# Side-chain edits in a minibinder against a Brevibacillus DUF192 protein

An exposed β-strand edge flanked by aromatic and basic side chains poses a mixed chemical problem. A binder has to satisfy backbone hydrogen bonds, cover broad rings and accommodate positive charges, all in a small area. The target here, a DUF192 domain-containing protein from Brevibacillus, presented such a site to a 78-residue minibinder.

Target sequence: MKIWNATKNRMIAQQAKCADTSVTRMLGLLGRSTLPEGQALIINPCKAVHTWFMRFSIDCLFVDQHGEIVHLMEELQPWRYTPFIKRAAYVIELPAHTIRNTQTEIGDRLEITS

Starting binder sequence: DEDVVFSLDMEEDKEGKVTKIKLNYNIEEDEVDEEPKLIIKAMKEAAKIIKKEGAEKYTKEEVEDLIMTLYEKLVEEQ

Computed backbone of the complex, before any changes:
């Protein structure tokens, strides 16, 4: 899957994968030294993020059911837990600095394609 | 991290031993899913153990392993 920021006309991820919130995400990240550039994890449904046992920081987008970014966090450090983001339908986990490098902002609209 | 409700921070000396462990939280326990509650409880207990025994006896990785062990024990007690 690919993730496009339609508002900014920028590619966010070229190789996005869906994961569930508890088992697949935790197992998928525990053995990694980083999340490679161009990759993303889409966690749906999801309203809050934890980074327990992680060894690297990530960027996070909290996205509503219409593809609008309603909250974001840059360089979320390991061993953190976020509040629930009421309007979020799903979360996109990205390599650190992706938000800055794509100039992505709250209110931007995303498109996810195969 | 400016917009979180829980964090664990650890500091190391030059030899990789833990010199400080700090939990920061602003969570009402009844508003948290059960899995986060158990891991948070494990982190609190791990911090107590290493402070009592001497944090300098532990690396960060050993503290993380202790947290995992305590978490697994709490899950089994469910």
């Amino acid at each position: 899957m690919k993730i496009w920021n339609a508002t900014k006309n920028r590619m966010i991820a070229q190789q996005a994968k869906c994961a569930d919130t508890s088992v697949t995400r935790m197992l998928g990240l525990l053995g990694r030294s980083t999340l490679p550039e161009g990759q993303a994890l889409i966690i749906n449904p999801c309203k809050a993020v934890h980074t327990w046992f992680m060894r690297f920081s990530i960027d996070c987008l909290f996205v509503d059911q219409h593809g609008e970014i309603v909250h974001l966090m840059e360089e979320l450090q390991p061993w953190r837990y976020t509040p629930f983001i009421k309007r979020a339908a799903y979360v996109i986990e990205l390599p650190a600095h992706t938000i800055r490098n794509t100039q992505t902002e709250i209110g931007d609209r995303l498109e996810i394609t195969s | 991290d400016e917009d979180v409700v829980f964090s664990l921070d650890m500091e190391e000396d030059k030899e990789g031993k833990v010199t400080k462990i700090k939990l920061n939280y602003n969570i009402e326990e009844d508003e948290v899913d059960e899995e986060p509650k158990l891991i948070i409880k494990a982190m609190k207990e791990a911090a107590k153990i290493i402070k009592k025994e001497g944090a300098e006896k532990y690396t960060k990785e050993e503290v993380e392993d202790l947290i995992m062990t305590l978490y697994e024990k709490l899950v089994e007690e469910q």

All structures and binding outcomes below were computed, with each outcome judged from a predicted interface and none measured.

In the starting model, the binder's first strand paired with the target strand carrying W79, R80 and Y81. The binder's first helix lay against target W52, F53, W79 and Y81, and its second helix reached F53, R55 and W79. Each variant was made from the best design so far and compared with it.

## 1. F6E

Binder F6, in the first strand, shared a backbone hydrogen bond with target Y81. Replacing it with glutamate reduced predicted binding. E6 kept that bond and added one to target W52, but binder I39 lost contact with target F53, and the salt bridge from binder E64 to target R55 disappeared. The new bond probably could not compensate for putting a charge among aromatic rings.

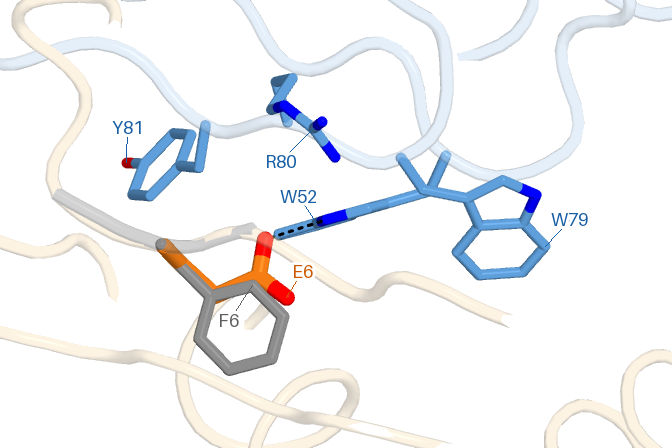
F6E is shown with target W52, W79, R80 and Y81, with the old side chain in gray, the new one in orange and target residues in blue. Only one of the repeated predictions is pictured each time, with dashes for its possible hydrogen bonds; the text counts only contacts that most of the models share.

## 2. E64Y

Binder E64, in the second helix, formed a salt bridge with target R55 and both touched and hydrogen-bonded to W79. With tyrosine here, computed binding went down. Y64 still lay against W79 but made neither polar interaction. Although binder E61 took up a salt bridge with R55, a carboxylate at position 64 seemed better placed, since it could serve both partners.

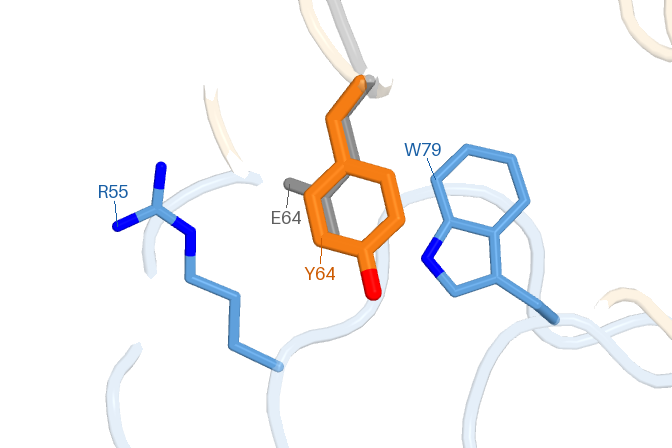
E64Y is shown beside target R55 and W79.

## 3. D3N

Binder D3, in the N-terminal loop, hydrogen-bonded to target H71 and rested against M73. Exchanging the acid for its amide left predicted binding essentially unchanged. N3 only grazed target M73, T82 and P83, suggesting that the bond to H71 had contributed little.

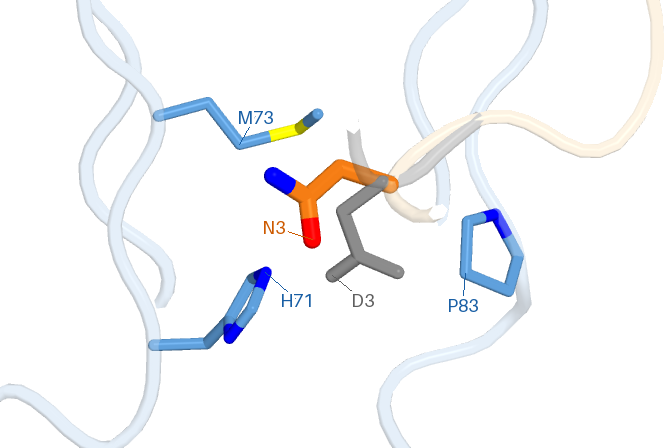
D3N is shown with target H71, M73 and P83.

## 4. V5Q

Binder V5, in the first strand, shared a backbone hydrogen bond with target Y81 and contacted Y81, T82 and P83. Glutamine was predicted to impair binding. Q5 kept the strand pairing and the contacts with Y81 and P83, and hydrogen-bonded to the T82 backbone, while binder V4 gained contact with T82. Compact, β-branched valine may suit both the strand and this nonpolar patch better than a flexible amide.

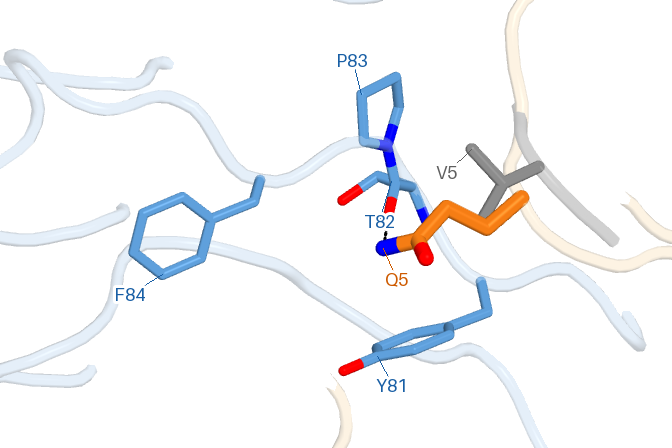
V5Q is shown alongside target Y81, T82, P83 and F84.

## 5. M43L

Binder M43, in the first helix, touched target W52 and W79. Leucine made no appreciable difference to predicted binding. L43 reached only W79, while binder F6 gained contact with target Y81, so the loss and gain may have balanced.

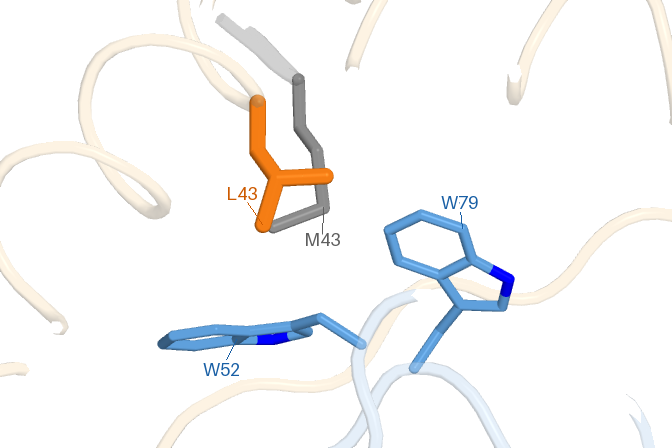
M43L is shown with target W52 and W79.

## 6. I40L

Binder I40, a helical turn earlier, lay against target W52. The modelled interface deteriorated when it became leucine. L40 had no consistent contact with the target, although binder F6 again met target Y81. Because these residues are isomers, shape was the likely cause.

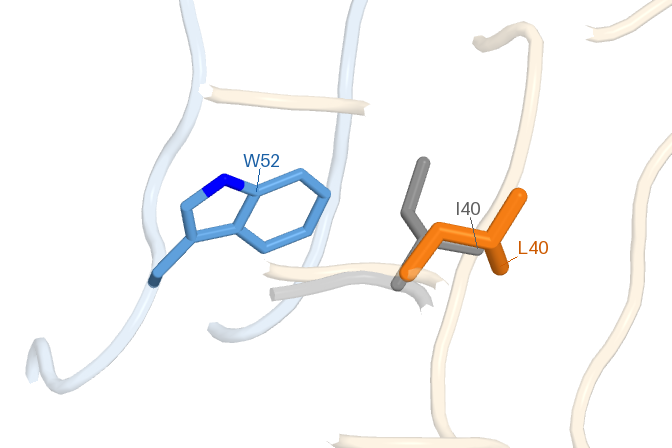
I40L is shown next to target W52.

## 7. E61N

Binder E61, in the second helix, had only marginal contact with target R55. Predicted binding was about the same with asparagine, which was equally peripheral. This charge appeared dispensable, perhaps because binder E64 already paired with the arginine.

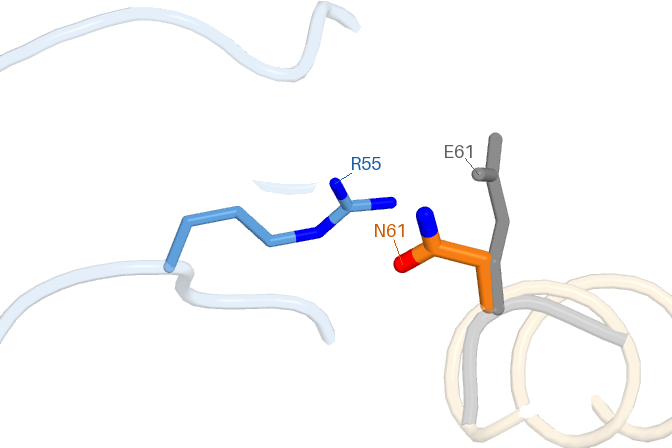
E61N is shown near target R55.

## 8. M43I

Binder M43, which contacted target W52 and W79, was next changed to isoleucine. Predicted binding improved, and this variant became the best design so far. I43 itself only brushed W79, and binder V5 lost contact with target T82, but binder F6 now lay against target W79, R80 and Y81. The benefit was probably indirect: the shorter, β-branched side chain may have let the phenyl ring settle against the target more fully than leucine had.

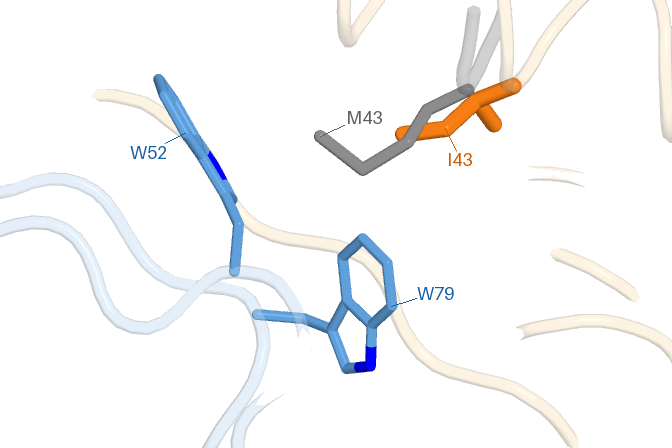
M43I is shown with target W52 and W79.

## 9. F6E

With M43I in place, binder F6 touched target W52, W79, R80 and Y81 and retained its backbone bond to Y81. Glutamate was now predicted to diminish binding sharply. E6 again hydrogen-bonded to W52 and kept the backbone bond, but the ring's packing was gone. The penalty was larger than in the starting design, plausibly because F6 had more contact to lose.

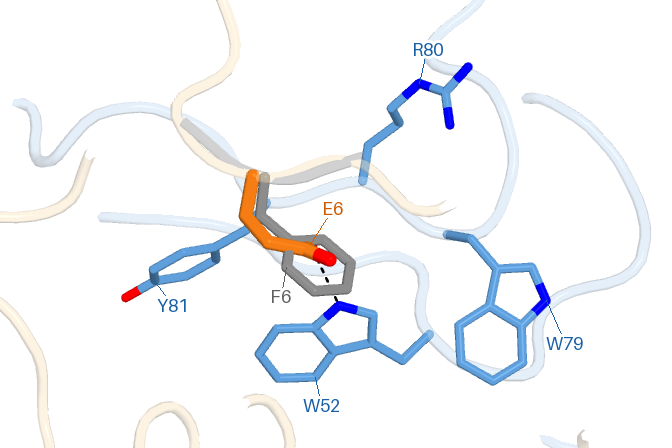
F6E in the M43I design is shown with target W52, W79, R80 and Y81.

## 10. D3N

In the M43I design, binder D3 rested against target P83. Asparagine again left computed binding level. N3 made only glancing contact with target M73, T82 and P83, consistent with a loosely held position whose charge mattered little.

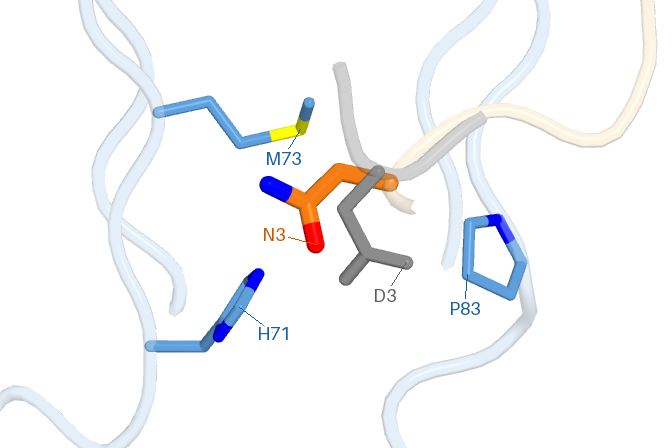
D3N in the M43I design is shown near target H71, M73 and P83.

## 11. F6Y

This edit added a hydroxyl to binder F6, whose ring contacted target W52, W79, R80 and Y81. Predicted binding was greatly reduced. Y6 kept the backbone bond but lay against Y81 alone. Elsewhere, binder E2, V4 and E35 lost interactions with target R80, Y81 and W52, respectively, while binder D3 gained contact with M73. The space apparently had no room, or no suitable partner, for a polar group at the ring's tip.

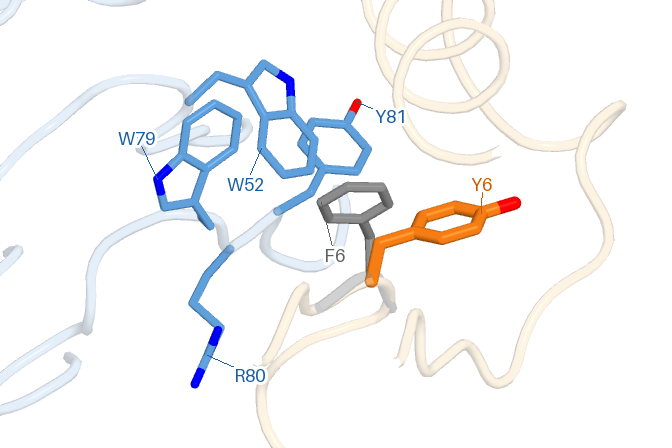
F6Y is shown among target W52, W79, R80 and Y81.

## 12. E2W

Binder E2, in the N-terminal loop, lay against target R80 and formed a salt bridge with it. Tryptophan lowered computed binding. W2 found no lasting contact with the target, while binder D3 picked up target M73. The lost salt bridge or a large ring left without a partner could have been responsible, and this variant alone could not distinguish them.

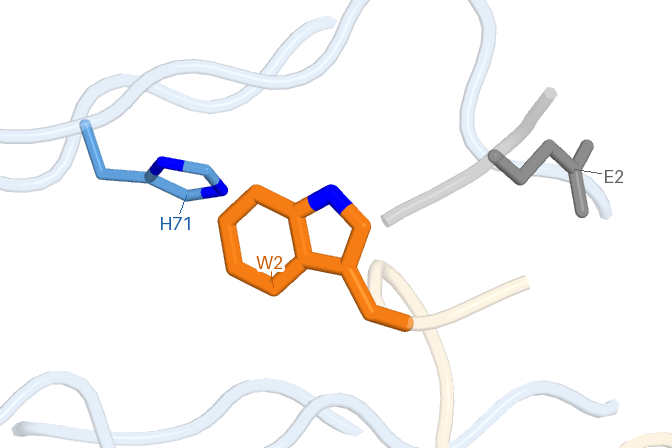
E2W is shown with target H71, with the old binder laid onto the new pose.

## 13. E2R

Arginine reversed the charge of binder E2, the salt-bridge partner of target R80. Predicted binding held steady. Like tryptophan, R2 made no persistent target contact, and binder D3 again met target M73. The salt bridge therefore seemed expendable, and the tryptophan penalty more likely reflected its bulky, hydrophobic ring.

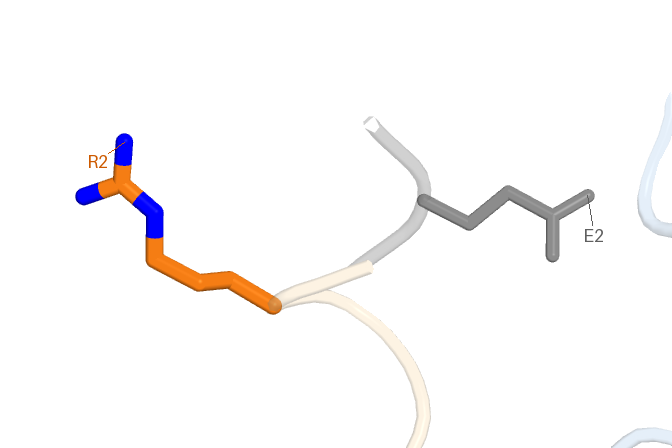
E2R is shown with the old binder laid onto the new pose and no target residue close enough to draw.

## 14. S7D

Binder S7, in the first strand, sat against target R80. Aspartate was predicted to impair binding. D7 still touched R80 but formed no salt bridge, despite the opposite charges. The contacts did not explain the decline, though aspartate's low preference for β-strands may have contributed.

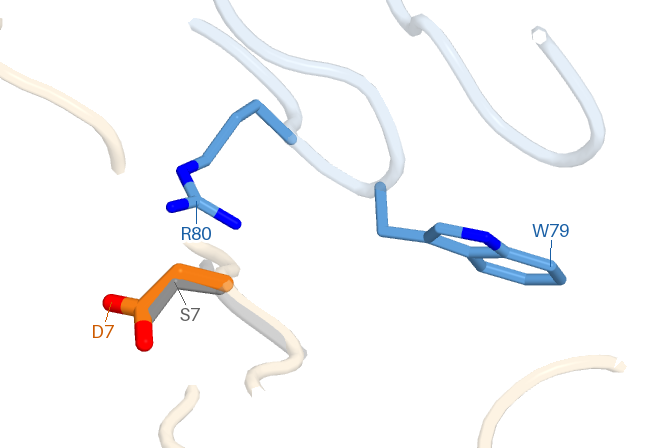
S7D is shown beside target W79 and R80.

## 15. P36D

Binder P36, near the start of the first helix, touched target W52 and Y81. With aspartate, the modelled interface improved, and the design carrying M43I and P36D became the best design so far. D36 hydrogen-bonded to target H50 and W52 and lay against H50 and Y81. The backbone of binder D33 gained a hydrogen bond to Y81, and binder I40 and I43 regained contact with W52, although binder F6 lost its packing against W79, R80 and Y81. The carboxylate probably helped by accepting hydrogen bonds from the histidine and tryptophan ring NH groups, which proline's side chain cannot do.

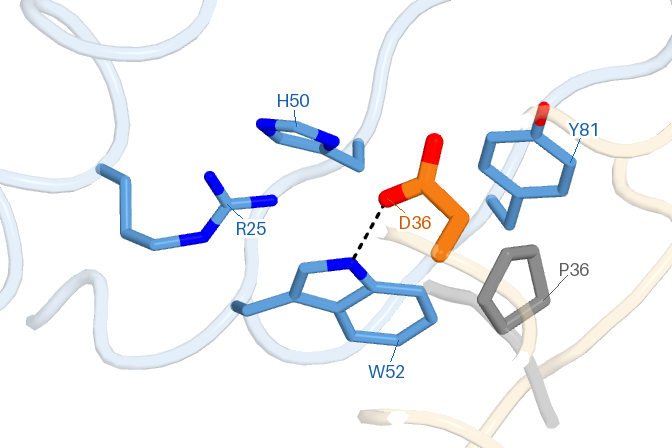
P36D is shown with target R25, H50, W52 and Y81.

## 16. V4P

Binder V4, just before the first strand, contacted target R80 and Y81. Proline caused a large drop in computed binding. P4 touched only R80, and the backbone bond from binder D33 to Y81 was lost. Proline's constrained backbone may have distorted the entry into the paired strand and loosened the packing around Y81.

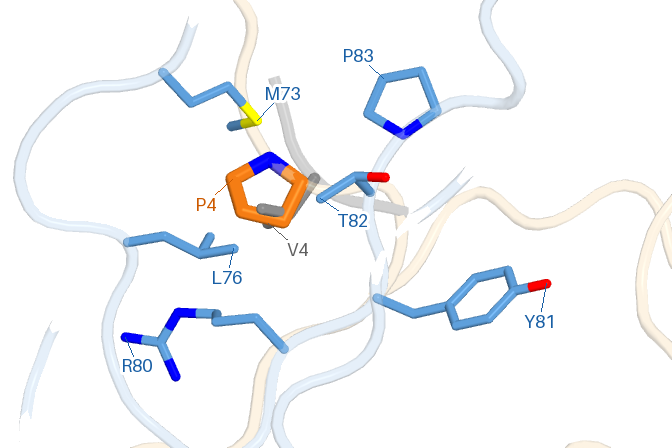
V4P is shown with target M73, L76, R80, Y81, T82 and P83.

## 17. V32Y

Binder V32, in the loop before the first helix, lay against target Y81. The larger tyrosine left predicted binding much as it was. Y32 reached target F84 as well as Y81, but the hydrogen bonds from binder D33 to Y81 and binder D36 to H50 disappeared. The added aromatic contact may simply have offset those losses.

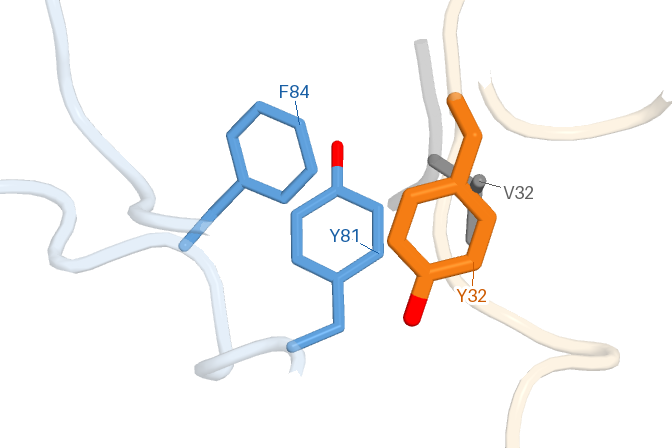
V32Y is shown beside target Y81 and F84.

## 18. I40P

Binder I40 contacted target W52 from within the first helix. Changing it to proline was predicted to diminish binding. P40 still touched W52, but binder D33 and D36 lost their hydrogen bonds to target Y81 and H50, and binder E35 lost a salt bridge with target R25. Proline lacks the backbone NH used in helical hydrogen bonding and probably disturbed the preceding turn.

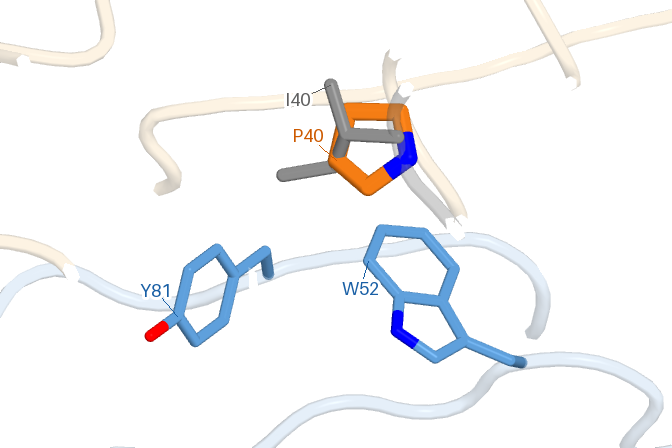
I40P is shown with target W52 and Y81.

## 19. F6Y

In the design carrying M43I and P36D, binder F6 touched target W52 and shared a backbone bond with Y81. Tyrosine again made the modelled interface deteriorate severely. Y6 kept the backbone bond but lay against Y81 instead of W52, and binder D33 lost its bond to Y81. As with glutamate, a polar group seemed poorly tolerated here.

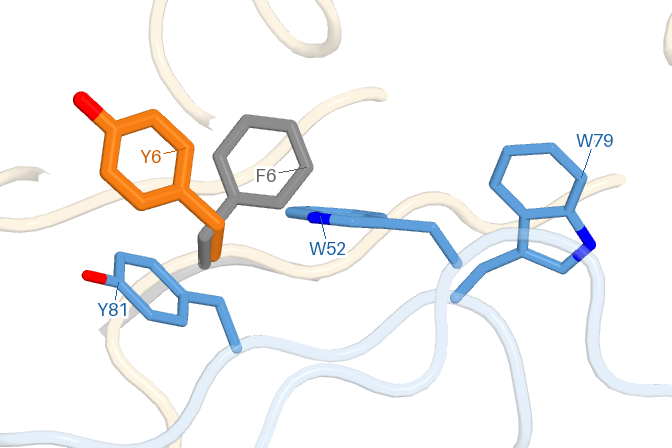
F6Y in the M43I and P36D design is shown with target W52, W79 and Y81.

## The final design

The best design overall carried M43I and P36D. Its predicted binding was greatly improved over the start, and its interface was modelled with confidence.

Final binder sequence: DEDVVFSLDMEEDKEGKVTKIKLNYNIEEDEVDEEDKLIIKAIKEAAKIIKKEGAEKYTKEEVEDLIMTLYEKLVEEQ

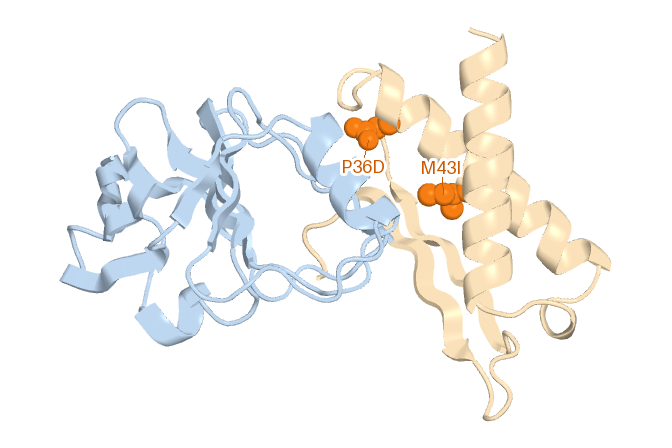
The final complex is shown with the target in pale blue, the binder in pale orange and the side chains that differ from the start as orange spheres.

## What the predictions favored at this site

The modelled interface rested on strand pairing, with binder V5 and F6 bonded to the backbone of target Y81 and binder L8 to that of W79. Around this pairing, the predictions favored precisely shaped hydrophobic residues: valine at binder positions 4 and 5, phenylalanine at 6, and isoleucine at 40 and 43 against target W52 and W79. Binder I39, I67 and M68 also covered the target's aromatic surface but were never varied.

Acidic side chains were favored where they met well-placed donors, as binder D36 did at target H50 and W52, and binder E64 at target R55 and W79. The salt bridges from binder D9 to target R80 and binder E35 to target R25 were not tested directly. Binder positions 2, 3, 32 and 61 each tolerated a substitution without gain.

The predictions disfavored a charge or hydroxyl at binder position 6, proline at 4 or 40, leucine at 40, glutamine at 5, aspartate at 7, tyrosine at 64 and tryptophan at 2. A new hydrogen bond alone was not enough, and the favored side chains were those that appeared to fit their neighbors while preserving the surrounding packing.